Biochemist: A lone arginine stands out at this target's binding site, amid aspartates, serines, threonines and a few greasy side chains. What would a small helical protein need to sit there? The target is the RlpA-like double-psi beta-barrel domain-containing protein from the fungus Lentinus brumalis, and the binder is an 82-residue minibinder.
Target sequence: MRCYTLFFAVISAATFGCAQTISGGDATFHSSGLGSCGKSYSDADFVVAVDHATMSKYAGTITDPMRNPLCGRQMVITSPDNKVITVTVEDTCVTCSVGSVDLTRGAFQALAPLSVGIIHGISWTLV
Starting binder, our first reference: QELIYLIYLFFLKLDVEVSENQLKKAKAIIKYFKDEPELYKKANEFYEAAKKYLETGDEKEYEKKKKEFEKVMEKVIERLEQ

The two are predicted to dock like this:
């Protein structure tokens, strides 16, 4: 877990939240369109739909999906063969298991050919 | 209530590319509409039309059931926002 504190940031920047790496999930791809964060995205955008359980955890008591604190945040995804991409959270994956993500085709293709279908054993960290 | 809206967004994106895997996902999540009987009915009809489209290419029935589902869903969302 990577944490940035106000003590270190007093020299140069604001306090950052703790980074947590989530491992063991799957990455799939999906069709683009209107996301739960309220923004429409295309297949070429590097966008991620995060599993509903994780989205709900960050929402806490917030019930409006467009107000979810994850909306607009960046996520770094590492494949099991150590390819790395950065994507923006713009959607919720209602069908994903905890720790799994659903990517735009453009983002998925940066990790593996679409013919692979599912990448097992990814890890990700929120930025 | 937000869950119903999230599932609606999933069904909107189903239209772009219908596959066996997406149909399995759609079937698994229709149960969340049980408390909205007309929505539940139209979601199942849309699912069946999508399945038939994948098997036979019957685009007309698919588009018809998609529009019917979207209309009912919009009414449900408007009611829940009151």
């Amino acid at each position: 877990m990577r944490c940035y504190t106000l003590f270190f940031a007093v020299i140069s920047a604001a306090t950052f939240g703790c980074a947590q790496t989530i491992s063991g999930g799957d990455a799939t791809f999906h069709s683009s369109g209107l996301g739960s964060c309220g923004k429409s995205y295309s297949d070429a955008d590097f966008v991620v739909a995060v599993d509903h359980a994780t989205m709900s955890k960050y929402a806490g008591t917030i019930t409006d999906p467009m107000r979810n604190p994850l909306c607009g945040r960046q996520m770094v995804i590492t494949s099991p063969d150590n390819k790395v991409i950065t994507v923006t959270v713009e959607d919720t994956c209602v069908t994903c298991s905890v720790g799994s993500v659903d990517l735009t085709r453009g983002a998925f293709q940066a990790l593996a050919p679409l013919s692979v279908g599912i990448i097992h054993g990814i890890s990700w960290t929120l930025v | 209530q937000e869950l119903i809206y999230l599932i609606y967004l999933f069904f909107l994106k189903l239209d772009v590319e219908v596959s066996e895997n997406q149909l399995k996902k759609a079937k698994a999540i229709i149960k969340y509409f049980k408390d909205e009987p007309e929505l539940y009915k139209k979601a199942n009809e849309f699912y069946e039309a999508a399945k038939k489209y994948l098997e036979t290419g019957d685009e007309k029935e698919y588009e018809k059931k998609k529009k019917e589902f979207e209309k009912v869903m919009e009414k449900v969302i408007e009611r829940l926002e009151q």

Structural biologist: The arginine is the target's Arg105. Around it lie Ser31, Asp91 and Asp102, with Leu34, Pro65 and Val94 offering greasier contacts. Everything we say about binding is estimated from modeled structures; no experiment has tested it.

Biochemist: Take the first candidate, glutamine 22 to glutamate, in the binder's helix 2.

Structural biologist: It is a better predicted binder, and becomes the reference. Gln22 only grazes the target's Ser31, and Glu22 makes no lasting contact in its place. The contacts therefore don't explain the gain.

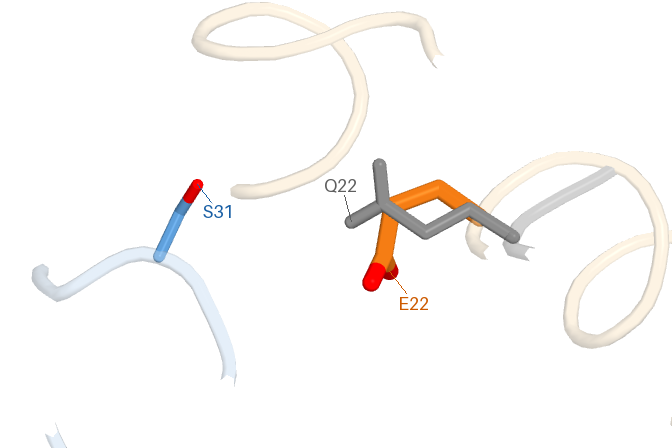
Glutamine 22 to glutamate beside the target's Ser31, with the old side chain gray, the new one orange and the target's residues blue. Dashes in these pictures mark polar contacts in a single prediction; some don't hold up in repeat predictions, and the text doesn't count them.

Biochemist: Now two changes together: glutamate 17 to aspartate, in the loop after helix 1, and lysine 25 to phenylalanine, in helix 2.

Structural biologist: A predicted loss, so the reference stays. Glu17 hydrogen-bonds to the target's Ser31 and pairs with Arg105, while Lys25 pairs with Asp102 and rests against Thr95. In the candidate the binder sits differently: Asp17 holds nothing steadily, and Phe25 lies against Thr92 and Val94. Losing two charge pairs probably costs more than the new greasy contact returns, but the pair of changes can't be separated.

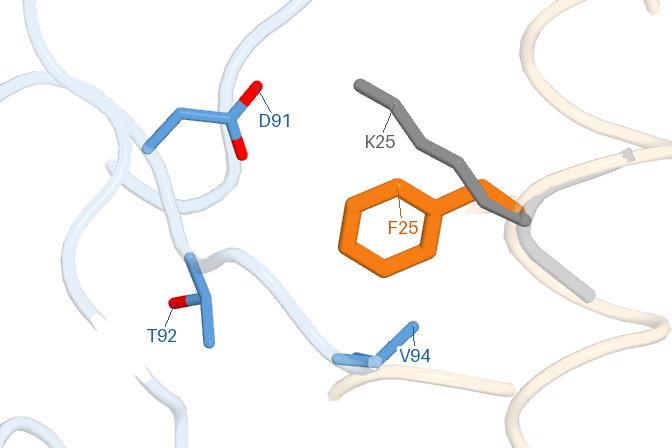
Lysine 25 to phenylalanine, with the target's Asp91, Thr92 and Val94.

Biochemist: What about leucine 9 to isoleucine, in helix 1?

Structural biologist: This is a poorer predicted binder, and the reference is kept. Leu9 nestles against the target's Leu34 and Ser36. With Ile9 the binder shifts, and that residue meets Pro65 and Thr92 instead. The two side chains are equally greasy and equal in size, so the different branching is the likelier cause.

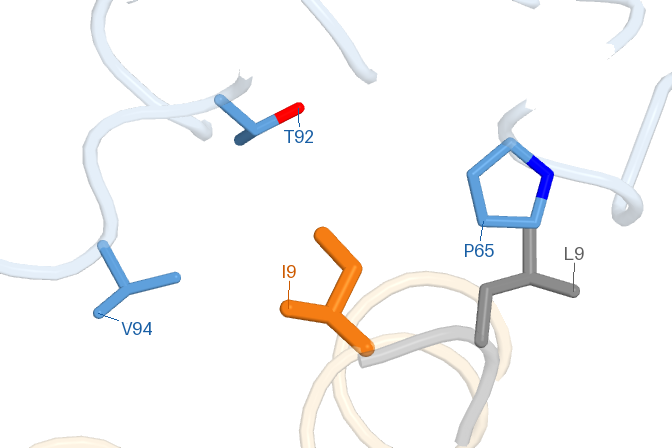
Leucine 9 to isoleucine, with the target's Pro65, Thr92 and Val94.

Biochemist: Next, leucine 3 to alanine in helix 1, together with lysine 25 to leucine.

Structural biologist: A large predicted loss; the reference doesn't move. Leu3 lightly touches the target's His52 and Val94, and Lys25 has its charge pair with Asp102. The model finds no dependable placement for the candidate, so its new contacts can't be read. Leucine has no charge to offer Asp102, which may contribute, though the share of each change is unknown.

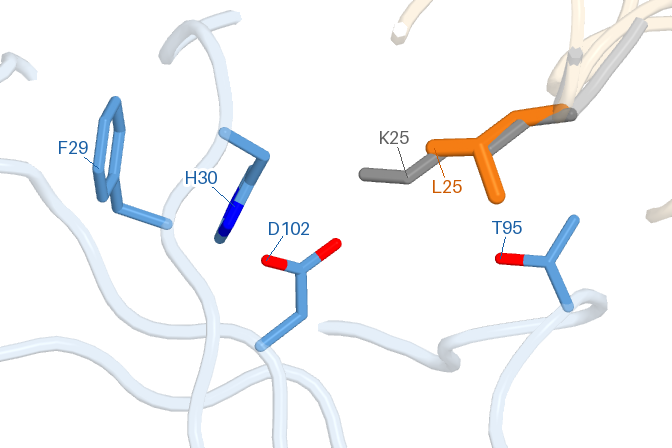
Lysine 25 to leucine, with the target's Phe29, His30, Thr95 and Asp102.

Biochemist: And leucine 9 to phenylalanine with glutamate 17 to asparagine?

Structural biologist: Far poorer as a predicted binder, so we stay with the reference. Before the changes, Leu9 touches the target's Leu34 and Ser36, and Glu17 holds Ser31 and Arg105. Afterwards the docking is too uncertain to interpret. Phenylalanine may be too bulky for leucine's place, and neutral Asn17 can't keep the charge pair; which matters more is open.

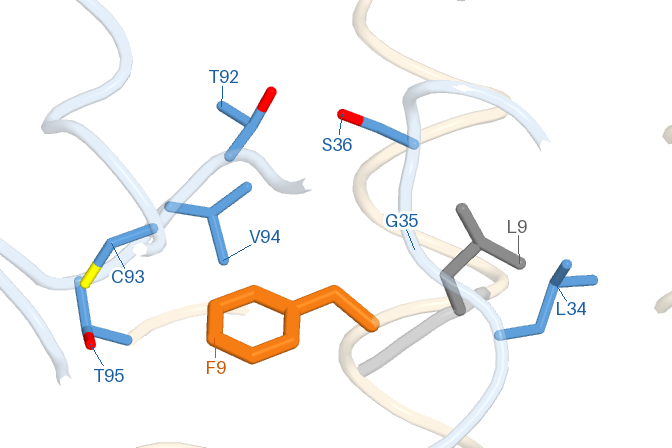
Leucine 9 to phenylalanine, with the target's Leu34, Gly35, Ser36, Thr92, Cys93, Val94 and Thr95.

Biochemist: Lysine 25 to glutamate, on its own?

Structural biologist: That gives a predicted loss, and the reference holds. Lys25 pairs with the target's Asp102 and lies along Thr95; Glu25 just brushes Val94, in a shifted binding position. The likely reason is charge: a glutamate would repel Asp102 where lysine attracts it.

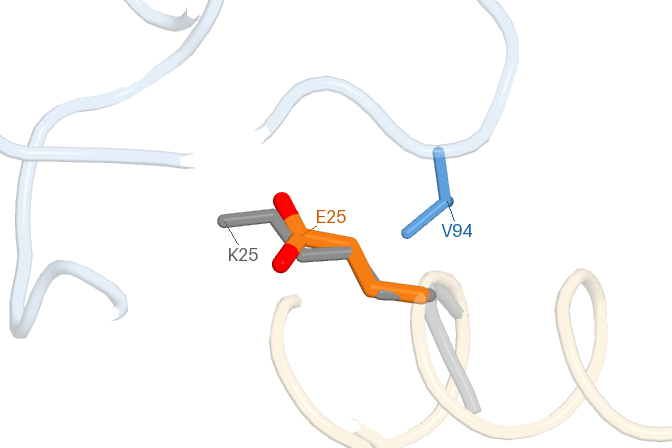
Lysine 25 to glutamate, with the target's Val94.

Biochemist: Near the start of helix 1, glutamate 2 to leucine.

Structural biologist: Another candidate with a large predicted loss, and it isn't carried forward. Glu2 lies against the target's Pro65. A leucine might be expected to suit a proline, yet the model no longer places the binder reliably. The contacts leave this result unexplained.

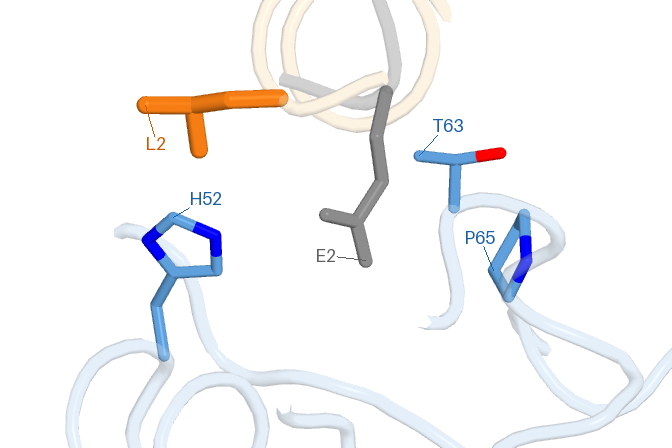
Glutamate 2 to leucine, with the target's His52, Thr63 and Pro65.

Biochemist: Leucine 6 to lysine, also in helix 1?

Structural biologist: The prediction is much poorer binding, so the reference remains. Leu6 presses against the target's Thr92 and Val94. No trustworthy arrangement emerges with Lys6, plausibly because a charged side chain is a poor substitute in a greasy contact.

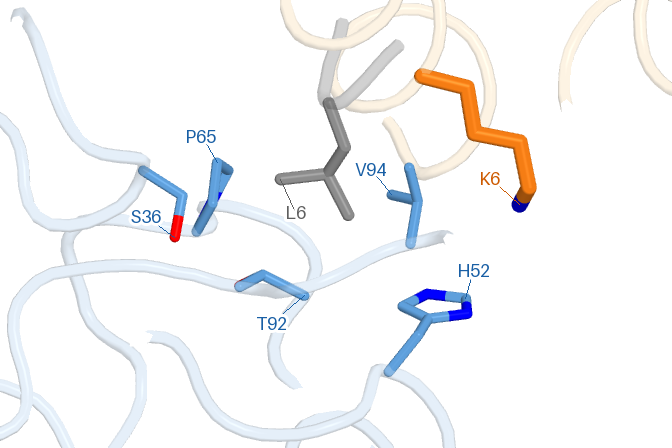
Leucine 6 to lysine, with the target's Ser36, His52, Pro65, Thr92 and Val94.

Biochemist: In helix 2, isoleucine 29 to leucine.

Structural biologist: A predicted gain, and the new reference. Ile29 touches the target's Val94; Leu29 reaches both Val94 and Thr95. That broader contact may outweigh a loss elsewhere, where the binder's Glu17 lets go of Arg105.

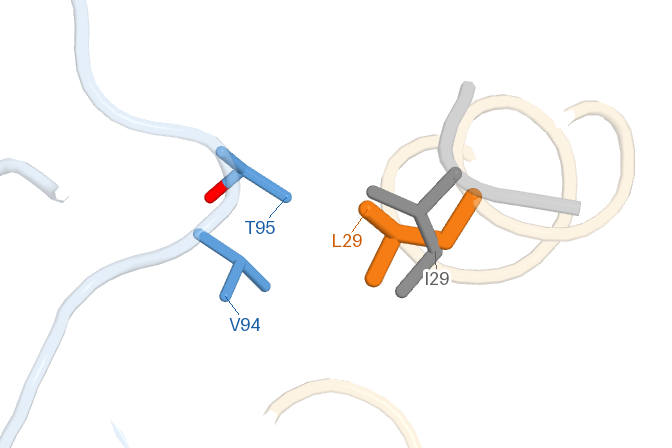
Isoleucine 29 to leucine, with the target's Val94 and Thr95.

Biochemist: Then two loop changes: valine 16 to tyrosine and glutamate 17 to asparagine.

Structural biologist: Together they bring a large predicted gain, and this candidate takes over as the reference. In the preceding reference neither residue has a steady contact. Now the backbone of Asn17 hydrogen-bonds to the target's Arg105, while Tyr16 still touches nothing lastingly. One hydrogen bond hardly accounts for so large a gain, and the credit can't be divided.

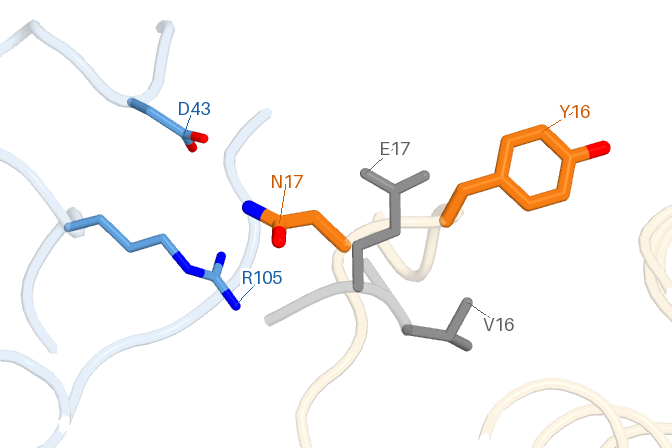
Valine 16 to tyrosine and glutamate 17 to asparagine, with the target's Asp43 and Arg105.

Biochemist: Isoleucine 4 to phenylalanine in helix 1, with leucine 29 to methionine in helix 2?

Structural biologist: It is a better predicted binder and becomes the reference. Met29 keeps Leu29's contacts with the target's Val94 and Thr95, and position 4 has no steady contact before or after. Nothing at the interface explains the gain, or says which change brings it.

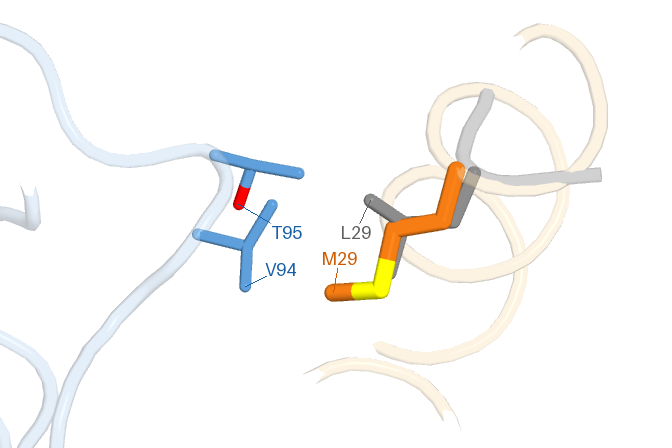
Leucine 29 to methionine, with the target's Val94 and Thr95.

Biochemist: Back to position 6, now leucine to valine.

Structural biologist: A large predicted loss, leaving the reference in place. Val6 still meets the target's Thr92 and Val94, and the binder's Tyr32 gains contact with Val94, but its Tyr5 loses Pro65. Valine is smaller than leucine, so it may fill the space less well.

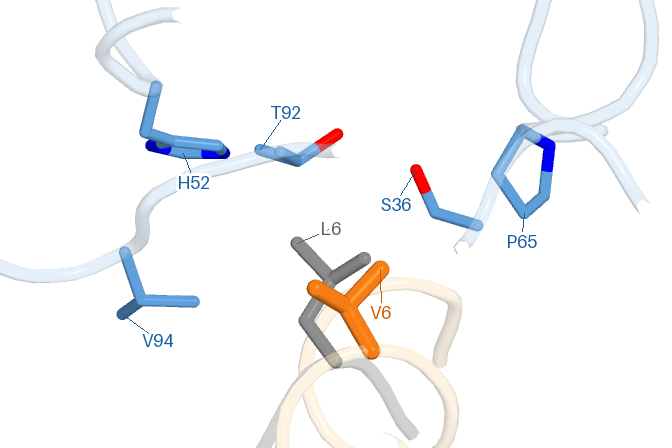
Leucine 6 to valine, with the target's Ser36, His52, Pro65, Thr92 and Val94.

Biochemist: Two phenylalanines in helix 1: leucine 9 to phenylalanine and lysine 13 to phenylalanine.

Structural biologist: Much poorer predicted binding; the reference stands. Leu9 has its contacts with the target's Leu34 and Ser36. Lys13 lies along Ser31, Ser32 and Gly33, hydrogen-bonds to the backbone of Leu34 and pairs with Asp91. The candidate has no reliable pose. Phenylalanine can't replace lysine's charge, a probable part of the loss, but the changes aren't separated.

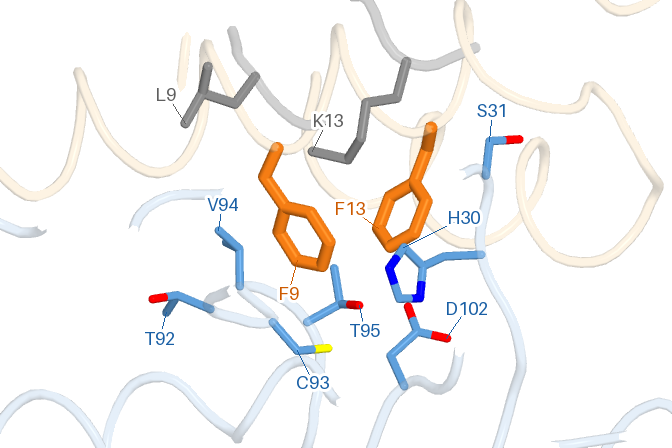
Leucine 9 and lysine 13 to phenylalanine, with the target's His30, Ser31, Thr92, Cys93, Val94, Thr95 and Asp102.

Biochemist: Leucine 6 to lysine again, this time with tyrosine 32 to phenylalanine in helix 2.

Structural biologist: The predicted loss is large, and the reference is unchanged. Leu6 contacts the target's Thr92 and Val94, while Tyr32 meets Val94 only faintly. The modelled docking is again unreliable. Lysine's charge at position 6 is the likelier problem, since that change also fails alone in the earlier background.

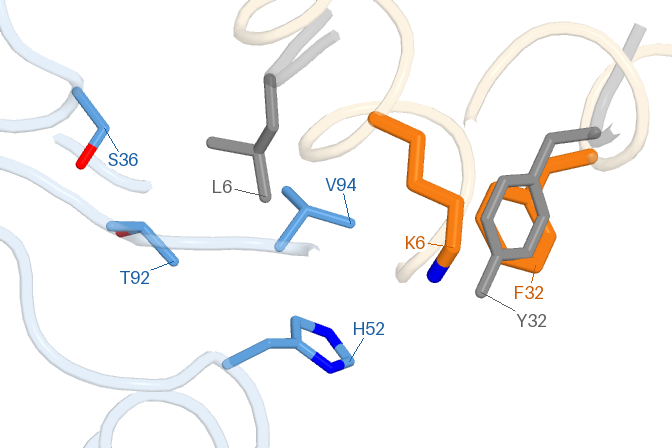
Leucine 6 to lysine and tyrosine 32 to phenylalanine, with the target's Ser36, His52, Thr92 and Val94.

Biochemist: Glutamate 2 to serine with glutamate 22 to proline?

Structural biologist: Far poorer in the prediction, so the reference is retained. Glu2 touches the target's His52 and Pro65 lightly. Glu22 is now busy: it lies against His30, hydrogen-bonds to Ser31's side chain and backbone, and pairs with Arg105. No dependable pose follows the changes. Proline's side chain can do none of that polar work, a likely factor, though Ser2 may add to the loss.

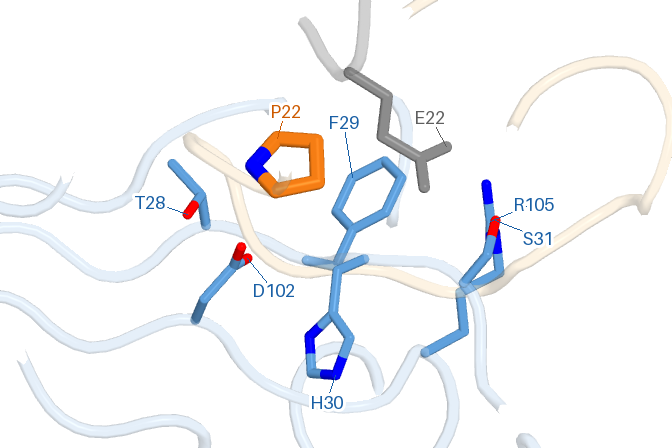
Glutamate 22 to proline, with the target's Thr28, Phe29, His30, Ser31, Asp102 and Arg105.

Biochemist: Finally, glutamate 22 to glutamine with lysine 27 to glutamate, both in helix 2.

Structural biologist: A predicted loss, and the reference is kept. Gln22 still hydrogen-bonds to the target's Ser31 and Arg105, but being neutral it can't form the charge pair, which may be the cost. The binder's Asp15 gains a hydrogen bond to Ser31. Position 27 has no steady contact either way, though its part isn't isolated.

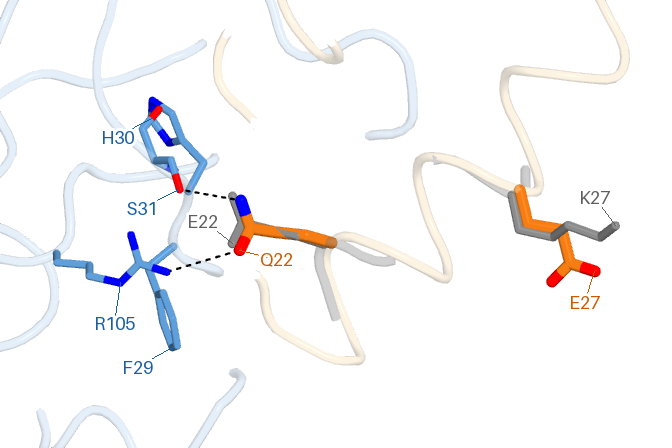
Glutamate 22 to glutamine and lysine 27 to glutamate, with the target's Phe29, His30, Ser31 and Arg105.

Biochemist: So which design stands at the end?

Structural biologist: The one with Phe4, Tyr16, Asn17, Glu22 and Met29, a far better predicted binder than the start.
Final binder: QELFYLIYLFFLKLDYNVSENELKKAKAMIKYFKDEPELYKKANEFYEAAKKYLETGDEKEYEKKKKEFEKVMEKVIERLEQ

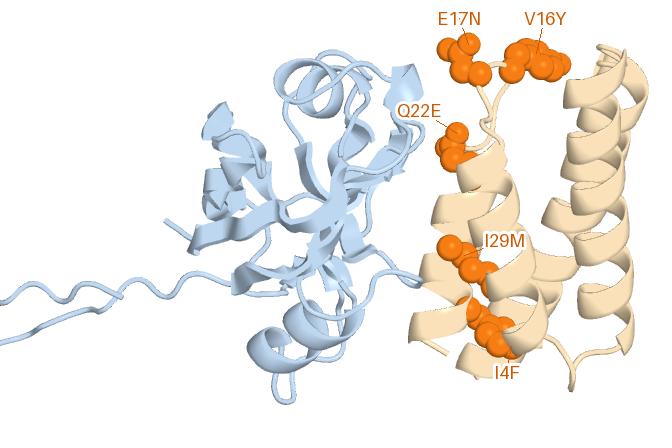
The whole final complex, with the target pale blue, the binder pale orange and the side chains that differ from the start as orange spheres.

Biochemist: What does this target want from a binder?

Structural biologist: The predictions favor a greasy helix 1 flanked by well-placed charges. Leucine suits position 6, against the target's Thr92 and Val94; valine and lysine both do badly there. Leucine also suits position 9, near Leu34 and Ser36: isoleucine loses alone, and phenylalanine loses in both pairings.

Biochemist: And the charges?

Structural biologist: Keep lysine at 25 for the target's Asp102. Glutamate fails there alone, and phenylalanine and leucine fail in combinations. Lysine at 13 looks valuable for Asp91, though it is tested only alongside a change at 9. Glutamate is favored at 22, where it can face Arg105 and Ser31; glutamine and proline there both come with losses. Glutamate at 2 is also worth keeping, for reasons the contacts don't show.

Biochemist: That leaves position 29 and the loop.

Structural biologist: At 29, near Val94 and Thr95, leucine is favored over isoleucine, and methionine does well alongside Phe4. Tyr16 and Asn17 are favored as a pair, with their separate merits unknown. Above all, avoid putting a charge into the greasy contact at 6, or removing or reversing the one that faces Asp102.